The starting design was a nanobody, a single antibody domain of 113 residues, posed against the bacillithiol system redox-active protein YtxJ from Planctomycetota. Both chains are numbered sequentially from their first residue as shown here.

The target sequence was: MKHLQSLSDLDRALADPKGTVVLYKHSTQCGICDGAIDQIEQFLKDHPASAEFYYLDLLAHRDVSNEIAQRLGVKHESPQAIVLEGGKVAAVLNHRAIRVPALEKALHV

The starting binder sequence was: EVQLVESGGGVVQPGGSLRLSCVASRITYRLGIMAWYRQTPGNQRDWLATIFSLGITSYADSVKGRFTVSRDNAKNTVYLQMNSLRPEDTALYYCRDSSRDYWGQGTLVTVSS

A model of the two together, with the target as the first chain:
Amino acid sequence: MKHLQSLSDLDRALADPKGTVVLYKHSTQCGICDGAIDQIEQFLKDHPASAEFYYLDLLAHRDVSNEIAQRLGVKHESPQAIVLEGGKVAAVLNHRAIRVPALEKALHV
Amino acid sequence: EVQLVESGGGVVQPGGSLRLSCVASRITYRLGIMAWYRQTPGNQRDWLATIFSLGITSYADSVKGRFTVSRDNAKNTVYLQMNSLRPEDTALYYCRDSSRDYWGQGTLVTVSS
Repeated sequence: MKHLQSLSDLDRALADPKGTVVLYKHSTQCGICDGAIDQIEQFLKDHPASAEFYYLDLLAHRDVSNEIAQRLGVKHESPQAIVLEGGKVAAVLNHRAIRVPALEKALHV
Repeated sequence: EVQLVESGGGVVQPGGSLRLSCVASRITYRLGIMAWYRQTPGNQRDWLATIFSLGITSYADSVKGRFTVSRDNAKNTVYLQMNSLRPEDTALYYCRDSSRDYWGQGTLVTVSS
């Protein structure tokens, strides 16, 4: 799983219209976020080559989170997983919707 | 209040190894998403490695293949195994609970030629 730490990291994540990318926004202030990251980790263990996952630490990089919402036209939520296919939003999973079956459906596995 | 305490820093020759530890002060504390950073004077902290709750790891390109992060949840401890150390690895090394933005005080690593 790669990290989004800067606007340059975001530019690189969005620049390739080939392949599938997941942007995951993590916030530390509730048990929902702990559950969501556990589901993502389990998904990646089950399907290790399914997509390029980018982890965003919201507390450290709010500027990147704001830019994601603005550029993609997706209302900010936390936790949030945004699935991109060919550089376009294909699915958005928020809060308790971030679960292995939903990720499998969104990523066609 | 939880304290994160790094240890294991020291002076090592180029090519050497060190293992850093980061311990949470309370036994009831559940380690979150844990990360290692380092800082040289006059520079911002650089991210090095992250270990997620179920053990997935991620590394900065500058340390991939040389550094290994691991966790022992029973001991509330995260480790950074640093191999093939270079003079440019000289820095103050911090552990962080990224889930709560708690930082340790740091442990100094000096790689002298």

Every pose and every change in binding described below came from computation on predicted interfaces; nothing was measured.

In the starting pose, the binder lay mainly on a target helix running through Asp34, Ile37, Asp38, Glu41 and Lys45, and on nearby residues at the target's N-terminus and in its strands. CDR2 made most of the contacts. Phe52 lay against the target's Met1, Ile37, Glu41 and Tyr55, while Leu54 and Ile56 covered the far part of the helix. The backbones of Ser53, Leu54, Gly55 and Ile56 all hydrogen-bonded to the target's Glu41. Thr50 bonded to the target's His3, and the side chain of Ser58 to the backbone of Met1. From CDR1, Ile33 touched the target's His26 and Tyr55, and from the framework, Trp47 covered His3 and Gln5. CDR3 contributed chiefly Arg96, in a salt bridge with the target's Asp57.

Binding was evaluated for Gly55 to Ala in CDR2 together with Ser98 to Tyr in CDR3, which was predicted to hurt binding badly. The starting design therefore remained the best design so far. Gly55 had offered its backbone to the target's Glu41, and Ser98 had made only slight contact with Thr28 and Asp57. The altered binder had no interface that the model could place reliably, so its new contacts cannot be described. Both replacements are bulkier than the originals, and crowding may have contributed, but the pair does not show which change mattered.

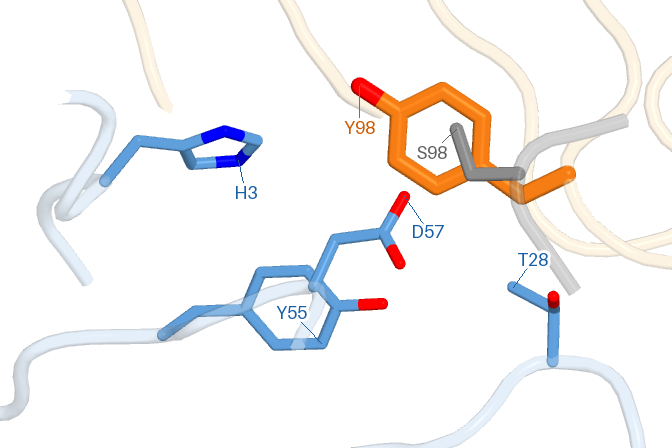
Close-up of Ser98 to Tyr near the target's His3, Thr28, Tyr55 and Asp57, with the old side chain in gray, the new one in orange and the target's residues in blue. Each close-up shows one of several predicted models, with close polar atoms joined by dashes; the text follows the consensus of the predictions, so the two can differ.

If Leu54 to Lys and Ser58 to Glu, both in CDR2, were tested together, the design was expected to come out far behind the best design so far, which stayed unchanged. Leu54 had rested on the target's Asp38 and Glu41, with backbone bonds to Glu41 and Lys45, and the side chain of Ser58 had bonded to the backbone of Met1. No dependable pose emerged for the double change. Both swaps put a charge where there had been none, which may have been costly, though the two effects cannot be separated.

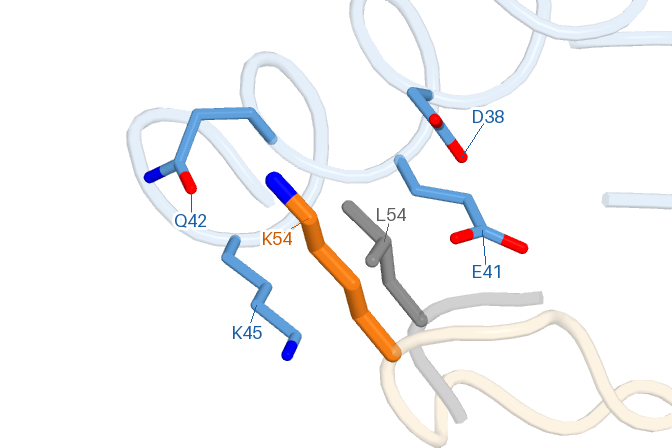
Close-up of Leu54 to Lys near the target's Asp38, Glu41, Gln42 and Lys45.

With Ile33 to Val in CDR1 and Ser53 to Arg in CDR2, this binder was predicted to grip the target better, and it became the best design so far. Arg53 formed salt bridges with the target's Asp34 and Asp38 and packed against both, while its backbone kept the bond to Glu41 that Ser53 had made. Val33 still touched His26 but exchanged Tyr55 for Ile37. Elsewhere, Phe52 reached His3, Ser98 bonded to Asp57 and Ser99 bonded to His26. The likeliest reason for the gain is the positive charge of Arg53 beside two acidic residues, although the small trim at position 33 was not tested alone.

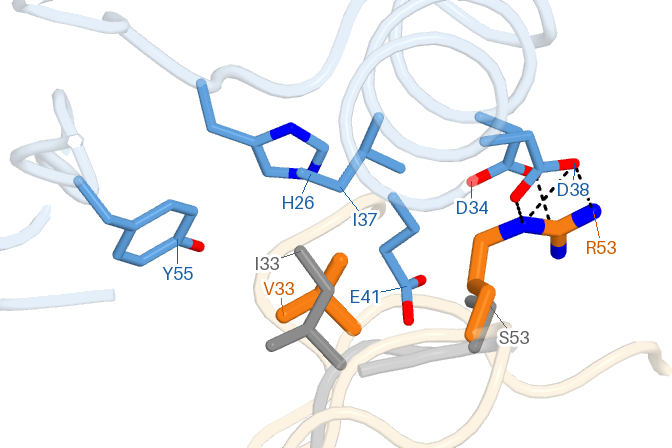
Close-up of Ser53 to Arg and Ile33 to Val near the target's His26, Asp34, Ile37, Asp38, Glu41 and Tyr55.

Binding was evaluated for Arg96 to Ala in CDR3, which was predicted to hurt binding badly, so the design with Val33 and Arg53 was kept. Arg96 had held the target's Asp57 in a salt bridge. Alanine has neither the charge nor the length to replace that contact, and the model no longer found a convincing interface. Because this was a single change, the predicted loss can be assigned to position 96.

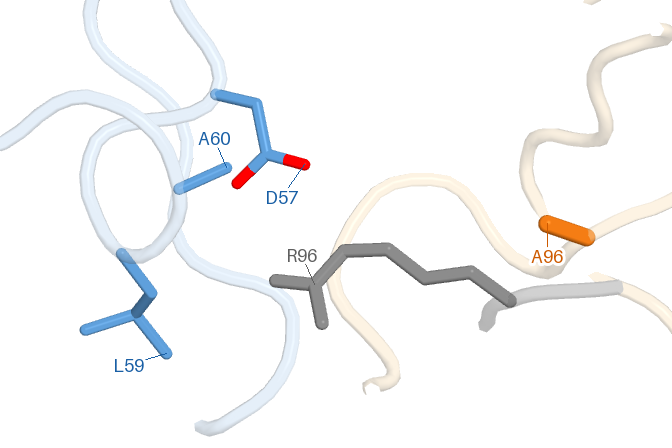
Close-up of Arg96 to Ala near the target's Asp57, Leu59 and Ala60.

If Arg96 to Met were tested, it was expected to come out behind the best design so far, which was again retained. The loss was plain but smaller than with alanine. Met96 made only marginal contact with the target's Asp57, in place of the salt bridge. Leu54 gained contacts with Gln42 and Lys45, but Val33 lost His26, Phe52 lost His3 and Arg53 no longer packed on Asp38. Methionine is long but uncharged, so it probably could not satisfy the aspartate as arginine had.

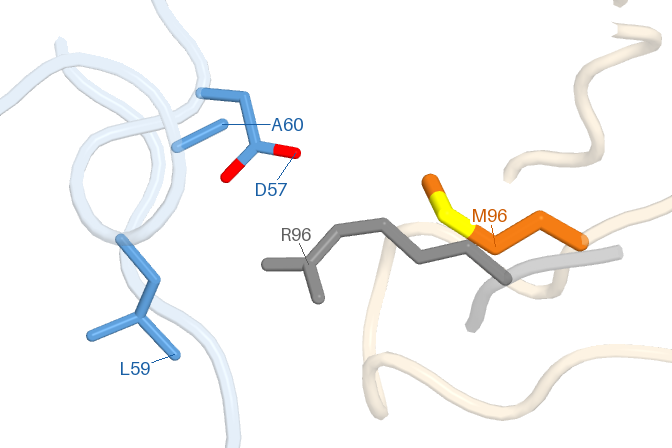
Close-up of Arg96 to Met near the target's Asp57, Leu59 and Ala60.

With Arg53 to Ser and Leu54 to Tyr, neighbors in CDR2, this binder was predicted to grip the target much worse, and the best design so far stood. The first change removed the side chain that paired with the target's Asp34 and Asp38. The second replaced a leucine resting on Asp38 and Glu41 with a larger aromatic residue. The model could not settle the resulting complex. Losing the positive charge probably did some of the harm, but this round alone could not divide the blame.

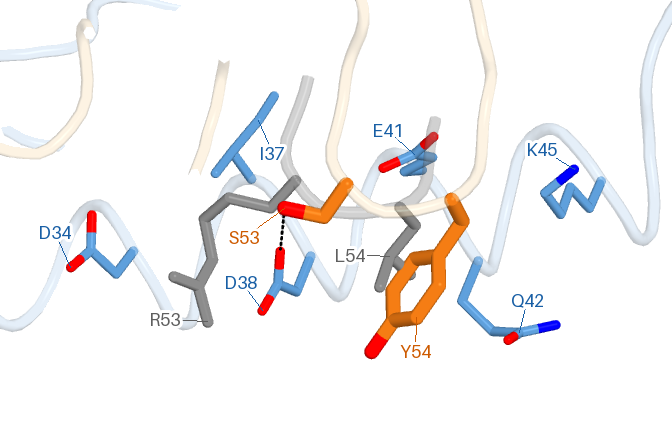
Close-up of Leu54 to Tyr and Arg53 to Ser near the target's Asp34, Ile37, Asp38, Glu41, Gln42 and Lys45.

Binding was evaluated for Phe52 to Tyr and Ile56 to Leu, both in CDR2, which was predicted to help binding; the pair was carried forward as the best design so far. Tyr52 kept its place against the target's Met1, Ile37, Glu41 and Tyr55, and exchanged packing on His3 for a hydrogen bond to it. Leu56 kept its backbone bond to Glu41 and its contacts with Glu41 and Leu44, and added Lys45. Thr50 lost its own bond to His3. A plausible reason is that tyrosine retained the aromatic ring while adding a polar group, but the share due to Leu56 is unknown.

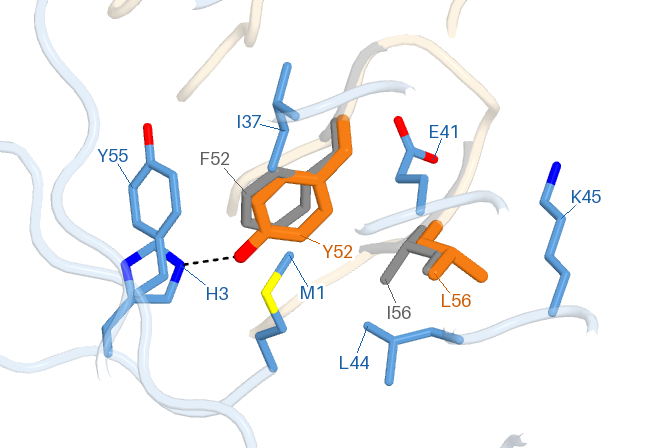
Close-up of Phe52 to Tyr and Ile56 to Leu near the target's Met1, His3, Ile37, Glu41, Leu44, Lys45 and Tyr55.

If Leu54 to Arg in CDR2 were tested, it was expected to come out level with the best design so far, and it was not carried forward. Arg54 still packed on the target's Asp38 and Glu41 and kept the backbone bond to Glu41. It lost the backbone bond to Lys45 and gained a hydrogen bond to Gln42. Nearby, Arg53 stopped packing on Asp38 and Leu56 on Lys45. The gains and losses seem to have roughly offset each other, so this position could apparently accept a long, positively charged side chain.

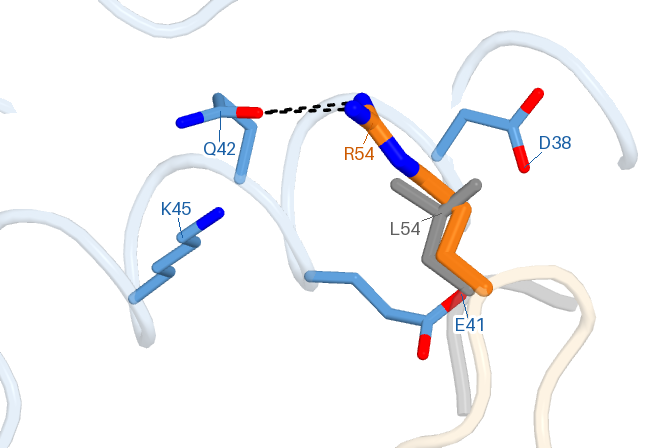
Close-up of Leu54 to Arg near the target's Asp38, Glu41, Gln42 and Lys45.

With Arg53 to Lys and Ser58 to Asn, both in CDR2, this binder was predicted to grip the target much worse, and the best design so far was unchanged. Lys53 kept the salt bridges to the target's Asp34 and Asp38 and the backbone bond to Glu41, losing only its packing on Asp34. Asn58 kept the bond to the backbone of Met1 and also packed on that residue. Other contacts weakened: Thr50 no longer packed on His3, and Tyr52 lost both its bond to His3 and its contact with Tyr55. These differences do not clearly explain so large a drop, and the two changes were not separated.

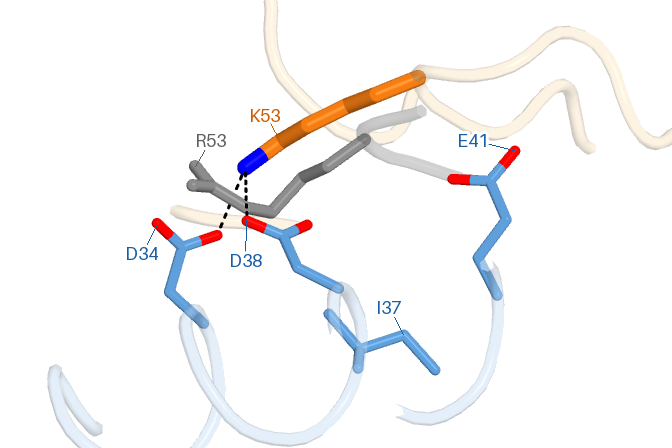
Close-up of Arg53 to Lys near the target's Asp34, Ile37, Asp38 and Glu41.

Binding was evaluated for Ser98 to Lys and Asp101 to Asn, both in CDR3, which was predicted to hurt binding badly, leaving the best design so far in place. Ser98 had bonded to the target's Asp57, and Asp101 had packed on Leu59. A lysine near an aspartate might look favorable by charge alone, yet the model gave no trustworthy pose for the pair. No contact explains the result, and either change could have been responsible.

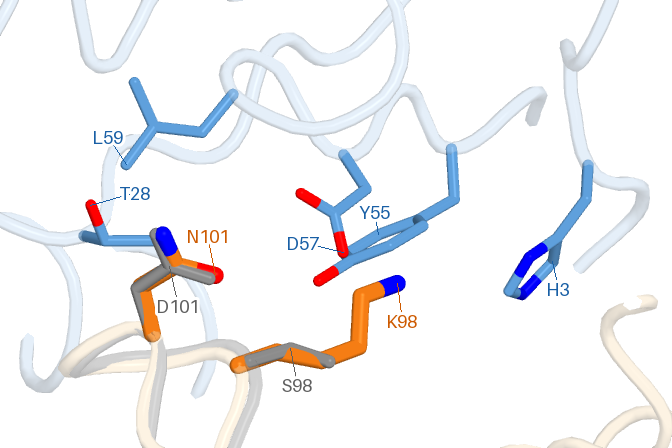
Close-up of Ser98 to Lys and Asp101 to Asn, laid onto the earlier design's pose, near the target's His3, Thr28, Tyr55, Asp57 and Leu59.

If Leu54 to Thr and Leu56 to Phe, both in CDR2, were tested together, the design was expected to come out far behind the best design so far, which was kept. Leu54 had covered the target's Asp38 and Glu41, and Leu56 had covered Glu41, Leu44 and Lys45. The modelled interface could not be resolved with confidence. One change shortened a greasy side chain and the other enlarged one, so a poorer fit along the helix is a reasonable guess, but not one that can be pinned to either residue.

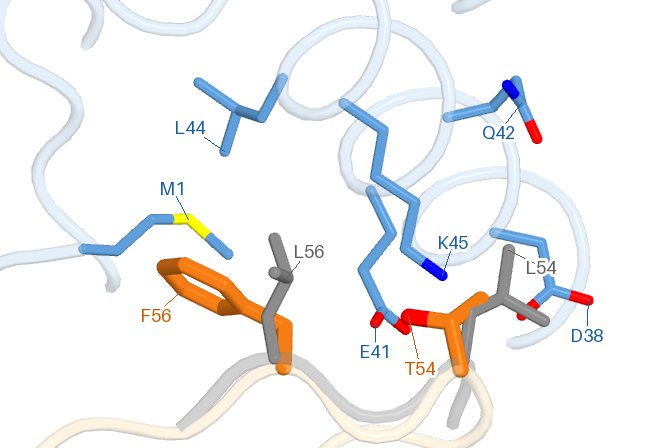
Close-up of Leu54 to Thr and Leu56 to Phe, laid onto the earlier design's pose, near the target's Met1, Asp38, Glu41, Gln42, Leu44 and Lys45.

With Leu54 to Glu in CDR2 and Asp101 to Leu in CDR3, this binder was predicted to grip the target much worse, and the best design so far remained. Leu54 had lain against the target's Asp38 and Glu41, so a glutamate there would bring negative charge toward two acidic residues. That repulsion is a likely contributor. Asp101, which had packed on Leu59, changed in the same round, however, and with no reliable pose its part remains unknown.

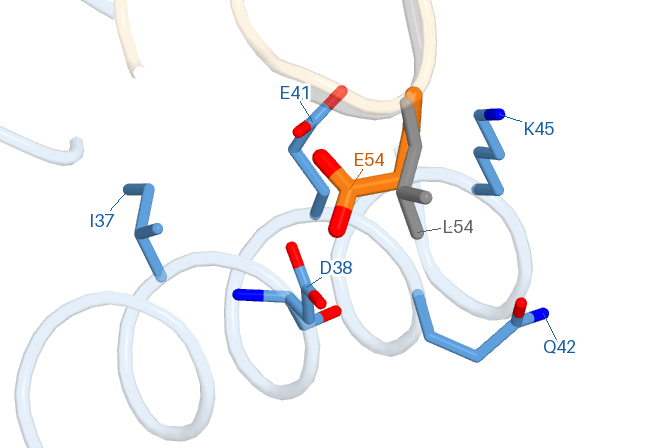
Close-up of Leu54 to Glu, laid onto the earlier design's pose, near the target's Ile37, Asp38, Glu41, Gln42 and Lys45.

Binding was evaluated for Tyr52 to Thr in CDR2, which was predicted to hurt binding badly, and Tyr52 was retained. Thr52 touched only the target's Ile37 and made a hydrogen bond to Glu41. The packing on Met1, Glu41 and Tyr55 was gone, as was the bond to His3. The backbones of Arg53 and Leu54 also lost their bonds to Glu41. New contacts appeared elsewhere, including Tyr37 to His61 and the backbone of Trp47 to Gln5, but they did not compensate. The small side chain probably could not fill the space that the aromatic ring had covered.

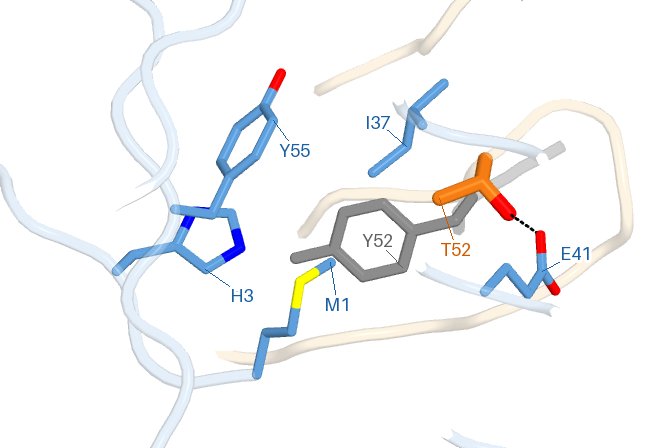
Close-up of Tyr52 to Thr near the target's Met1, His3, Ile37, Glu41 and Tyr55.

If Arg53 to Tyr in CDR2 were tested, it was expected to come out far behind the best design so far, which kept its arginine. Arg53 had paired with the target's Asp34 and Asp38. Tyrosine is large and can form hydrogen bonds, but it carries no positive charge to balance two aspartates, which probably counted against it. The model offered no pose firm enough to show where the new ring went.

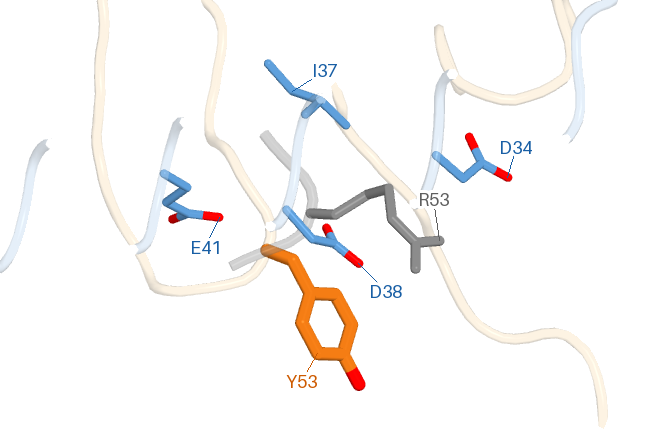
Close-up of Arg53 to Tyr near the target's Asp34, Ile37, Asp38 and Glu41.

With Arg53 to Ser, this binder was predicted to grip the target worse, and the best design so far was again unchanged. The drop was plain, though less severe than with tyrosine. Ser53 made a hydrogen bond to the target's Asp38 and kept the backbone bond to Glu41, but both salt bridges were lost. Leu54 moved from Asp38 to Gln42 and Lys45, while Thr50 lost its packing on His3 and Tyr52 its contact with Tyr55. The missing charge is the simplest explanation, and here position 53 was the only one changed.

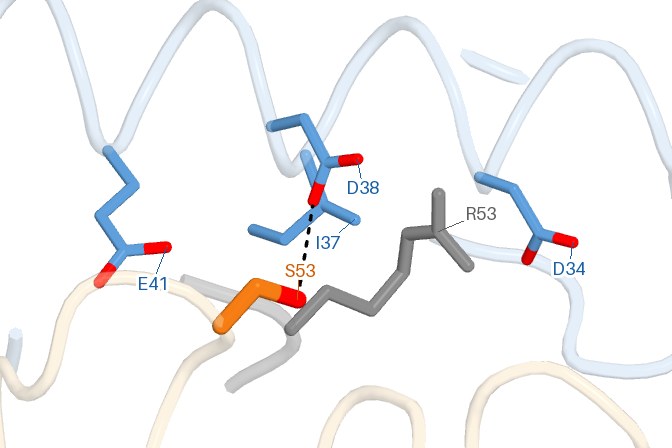
Close-up of Arg53 to Ser near the target's Asp34, Ile37, Asp38 and Glu41.

Binding was evaluated for Tyr52 to His in CDR2 and Ser99 to Phe in CDR3, which was predicted to hurt binding badly, so neither was adopted. Tyr52 had spanned the target's Met1, Ile37, Glu41 and Tyr55 and bonded to His3. Ser99 had bonded to His26 and Asp34, a role that phenylalanine's nonpolar side chain could not take over. That mismatch may have contributed, but the complex was not confidently modelled, and the histidine's effect cannot be told apart.

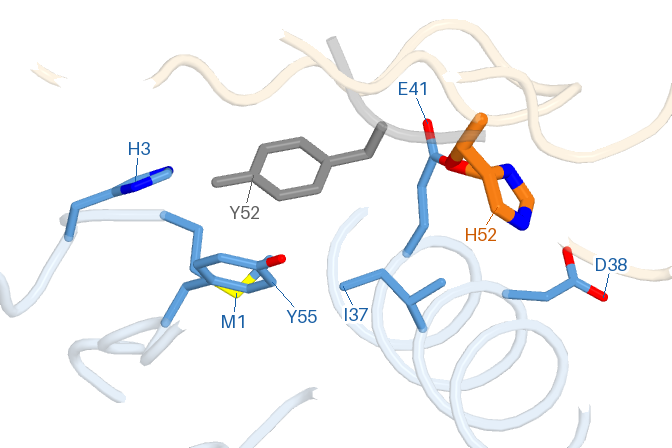
Close-up of Tyr52 to His near the target's Met1, His3, Ile37, Asp38, Glu41 and Tyr55.

If Ser98 to Glu in CDR3 were tested, it was expected to come out ahead of the best design so far, and it was carried forward in that role. Ser98 had bonded to the target's Asp57. Glu98 instead bonded to Tyr55, while its backbone bonded to His26. The whole pose shifted: the backbone of Arg45 bonded to Gln5, and Trp47 reached Lys2 and bonded to His3, while Thr50 lost its packing on His3 and Tyr52 its bond to it. The glutamate also sat close to Asp57, a like charge that should be unfavorable. The new polar contacts may have outweighed that cost, but the shift makes any single cause uncertain.

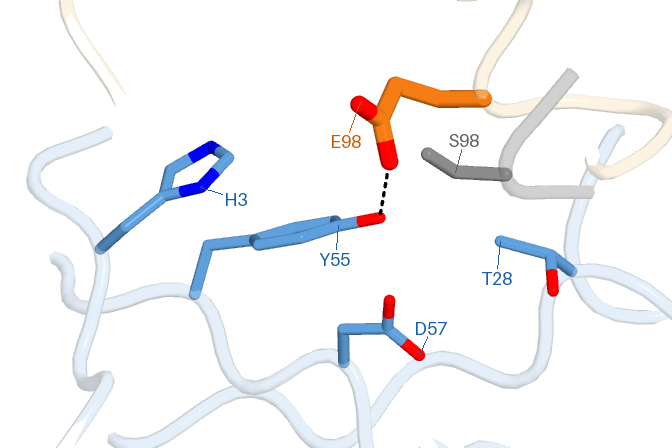
Close-up of Ser98 to Glu near the target's His3, Thr28, Tyr55 and Asp57.

With Tyr29 to Ser in CDR1, this binder was predicted to grip the target about the same, and the best design so far kept its tyrosine. Neither side chain made a lasting contact with the target. The one recorded gain was a hydrogen bond from Asp101 to the target's Gln29. A residue outside the interface can often change with little direct effect, which fits the level outcome.

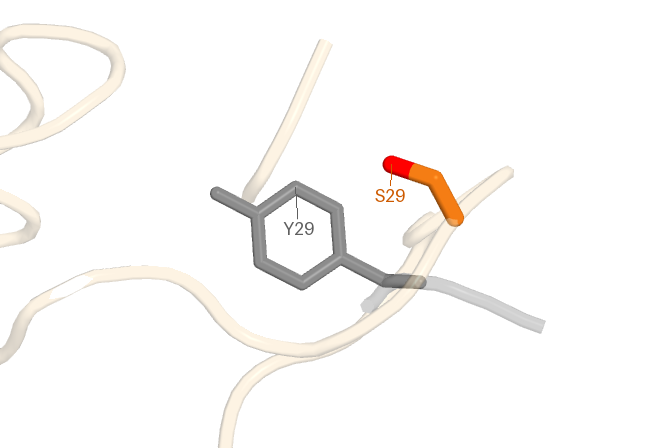
Close-up of Tyr29 to Ser, with the old binder laid onto the new pose and no target residue close enough to be drawn.

Binding was evaluated for Tyr52 to Phe and Tyr59 to Lys, both in CDR2, which was predicted to hurt binding badly, and the design with Glu98 remained the best. Phe52 still packed on the target's Met1, Ile37 and Glu41, and also met Tyr55, but it lost the side-chain bond to the backbone of Met1. Residue 59 had no steady contact before or after. Trp47 lost its contacts with Lys2 and His3, and Arg45 its backbone bond to Gln5. Phenylalanine's lack of a polar group may have mattered, but the paired change leaves that unproven.

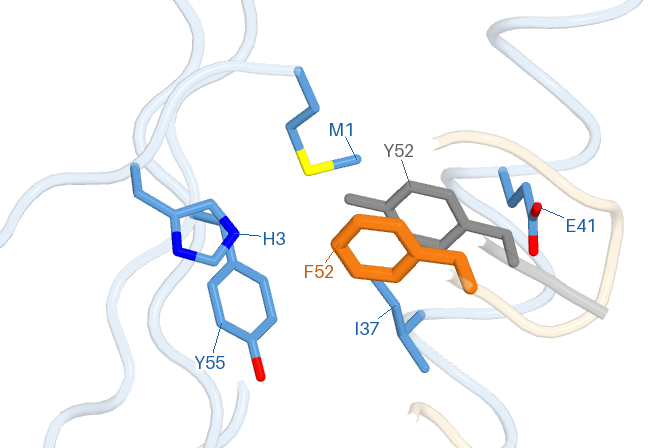
Close-up of Tyr52 to Phe near the target's Met1, His3, Ile37, Glu41 and Tyr55.

The best design overall was thus the one carrying Val33, Tyr52, Arg53, Leu56 and Glu98, predicted to bind far better than the starting design.

The final binder sequence was: EVQLVESGGGVVQPGGSLRLSCVASRITYRLGVMAWYRQTPGNQRDWLATIYRLGLTSYADSVKGRFTVSRDNAKNTVYLQMNSLRPEDTALYYCRDESRDYWGQGTLVTVSS

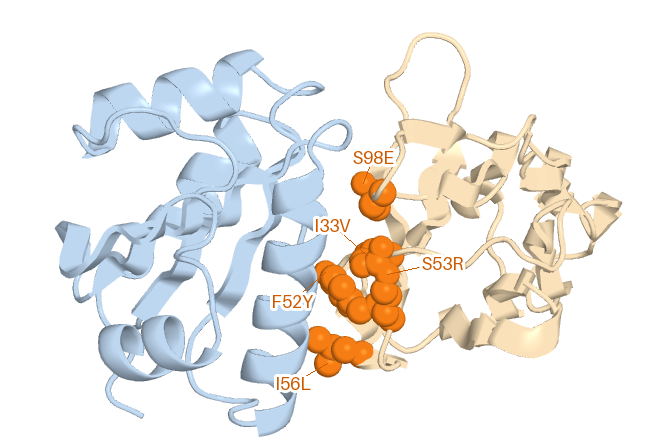
The whole final complex, with the target in pale blue, the binder in pale orange and the side chains that differ from the start as orange spheres.

Taken together, the predictions favored a binder that met this target's acidic helix with positive charge and an aromatic anchor. At position 53, arginine was preferred, facing the target's Asp34 and Asp38; serine and tyrosine each did worse alone, and lysine failed only in company with another change. At position 96, arginine was favored opposite Asp57, and neither alanine nor methionine replaced it. Position 52 favored tyrosine, broad enough to cover Met1, Ile37 and Glu41 and able to hydrogen-bond. Threonine was clearly too little there, while the cases against histidine and phenylalanine rest on paired changes.

Position 54 accepted leucine or arginine about equally; lysine, tyrosine, threonine and glutamate all appeared in failed pairs, so none was judged alone. Leucine at 56 and valine at 33 belonged to improved designs, but their separate value is unknown. Gly55 and Ser58 kept useful bonds to Glu41 and the backbone of Met1, and every design that altered them fell far behind, always with a second change present. At 98, glutamate was favored over serine despite its closeness to Asp57, a reminder that charge alone did not predict every result. The predictions most clearly advise against removing the arginines at 53 and 96 or shrinking the aromatic residue at 52, and they suggest caution about putting negative charge against the Asp38 and Glu41 face.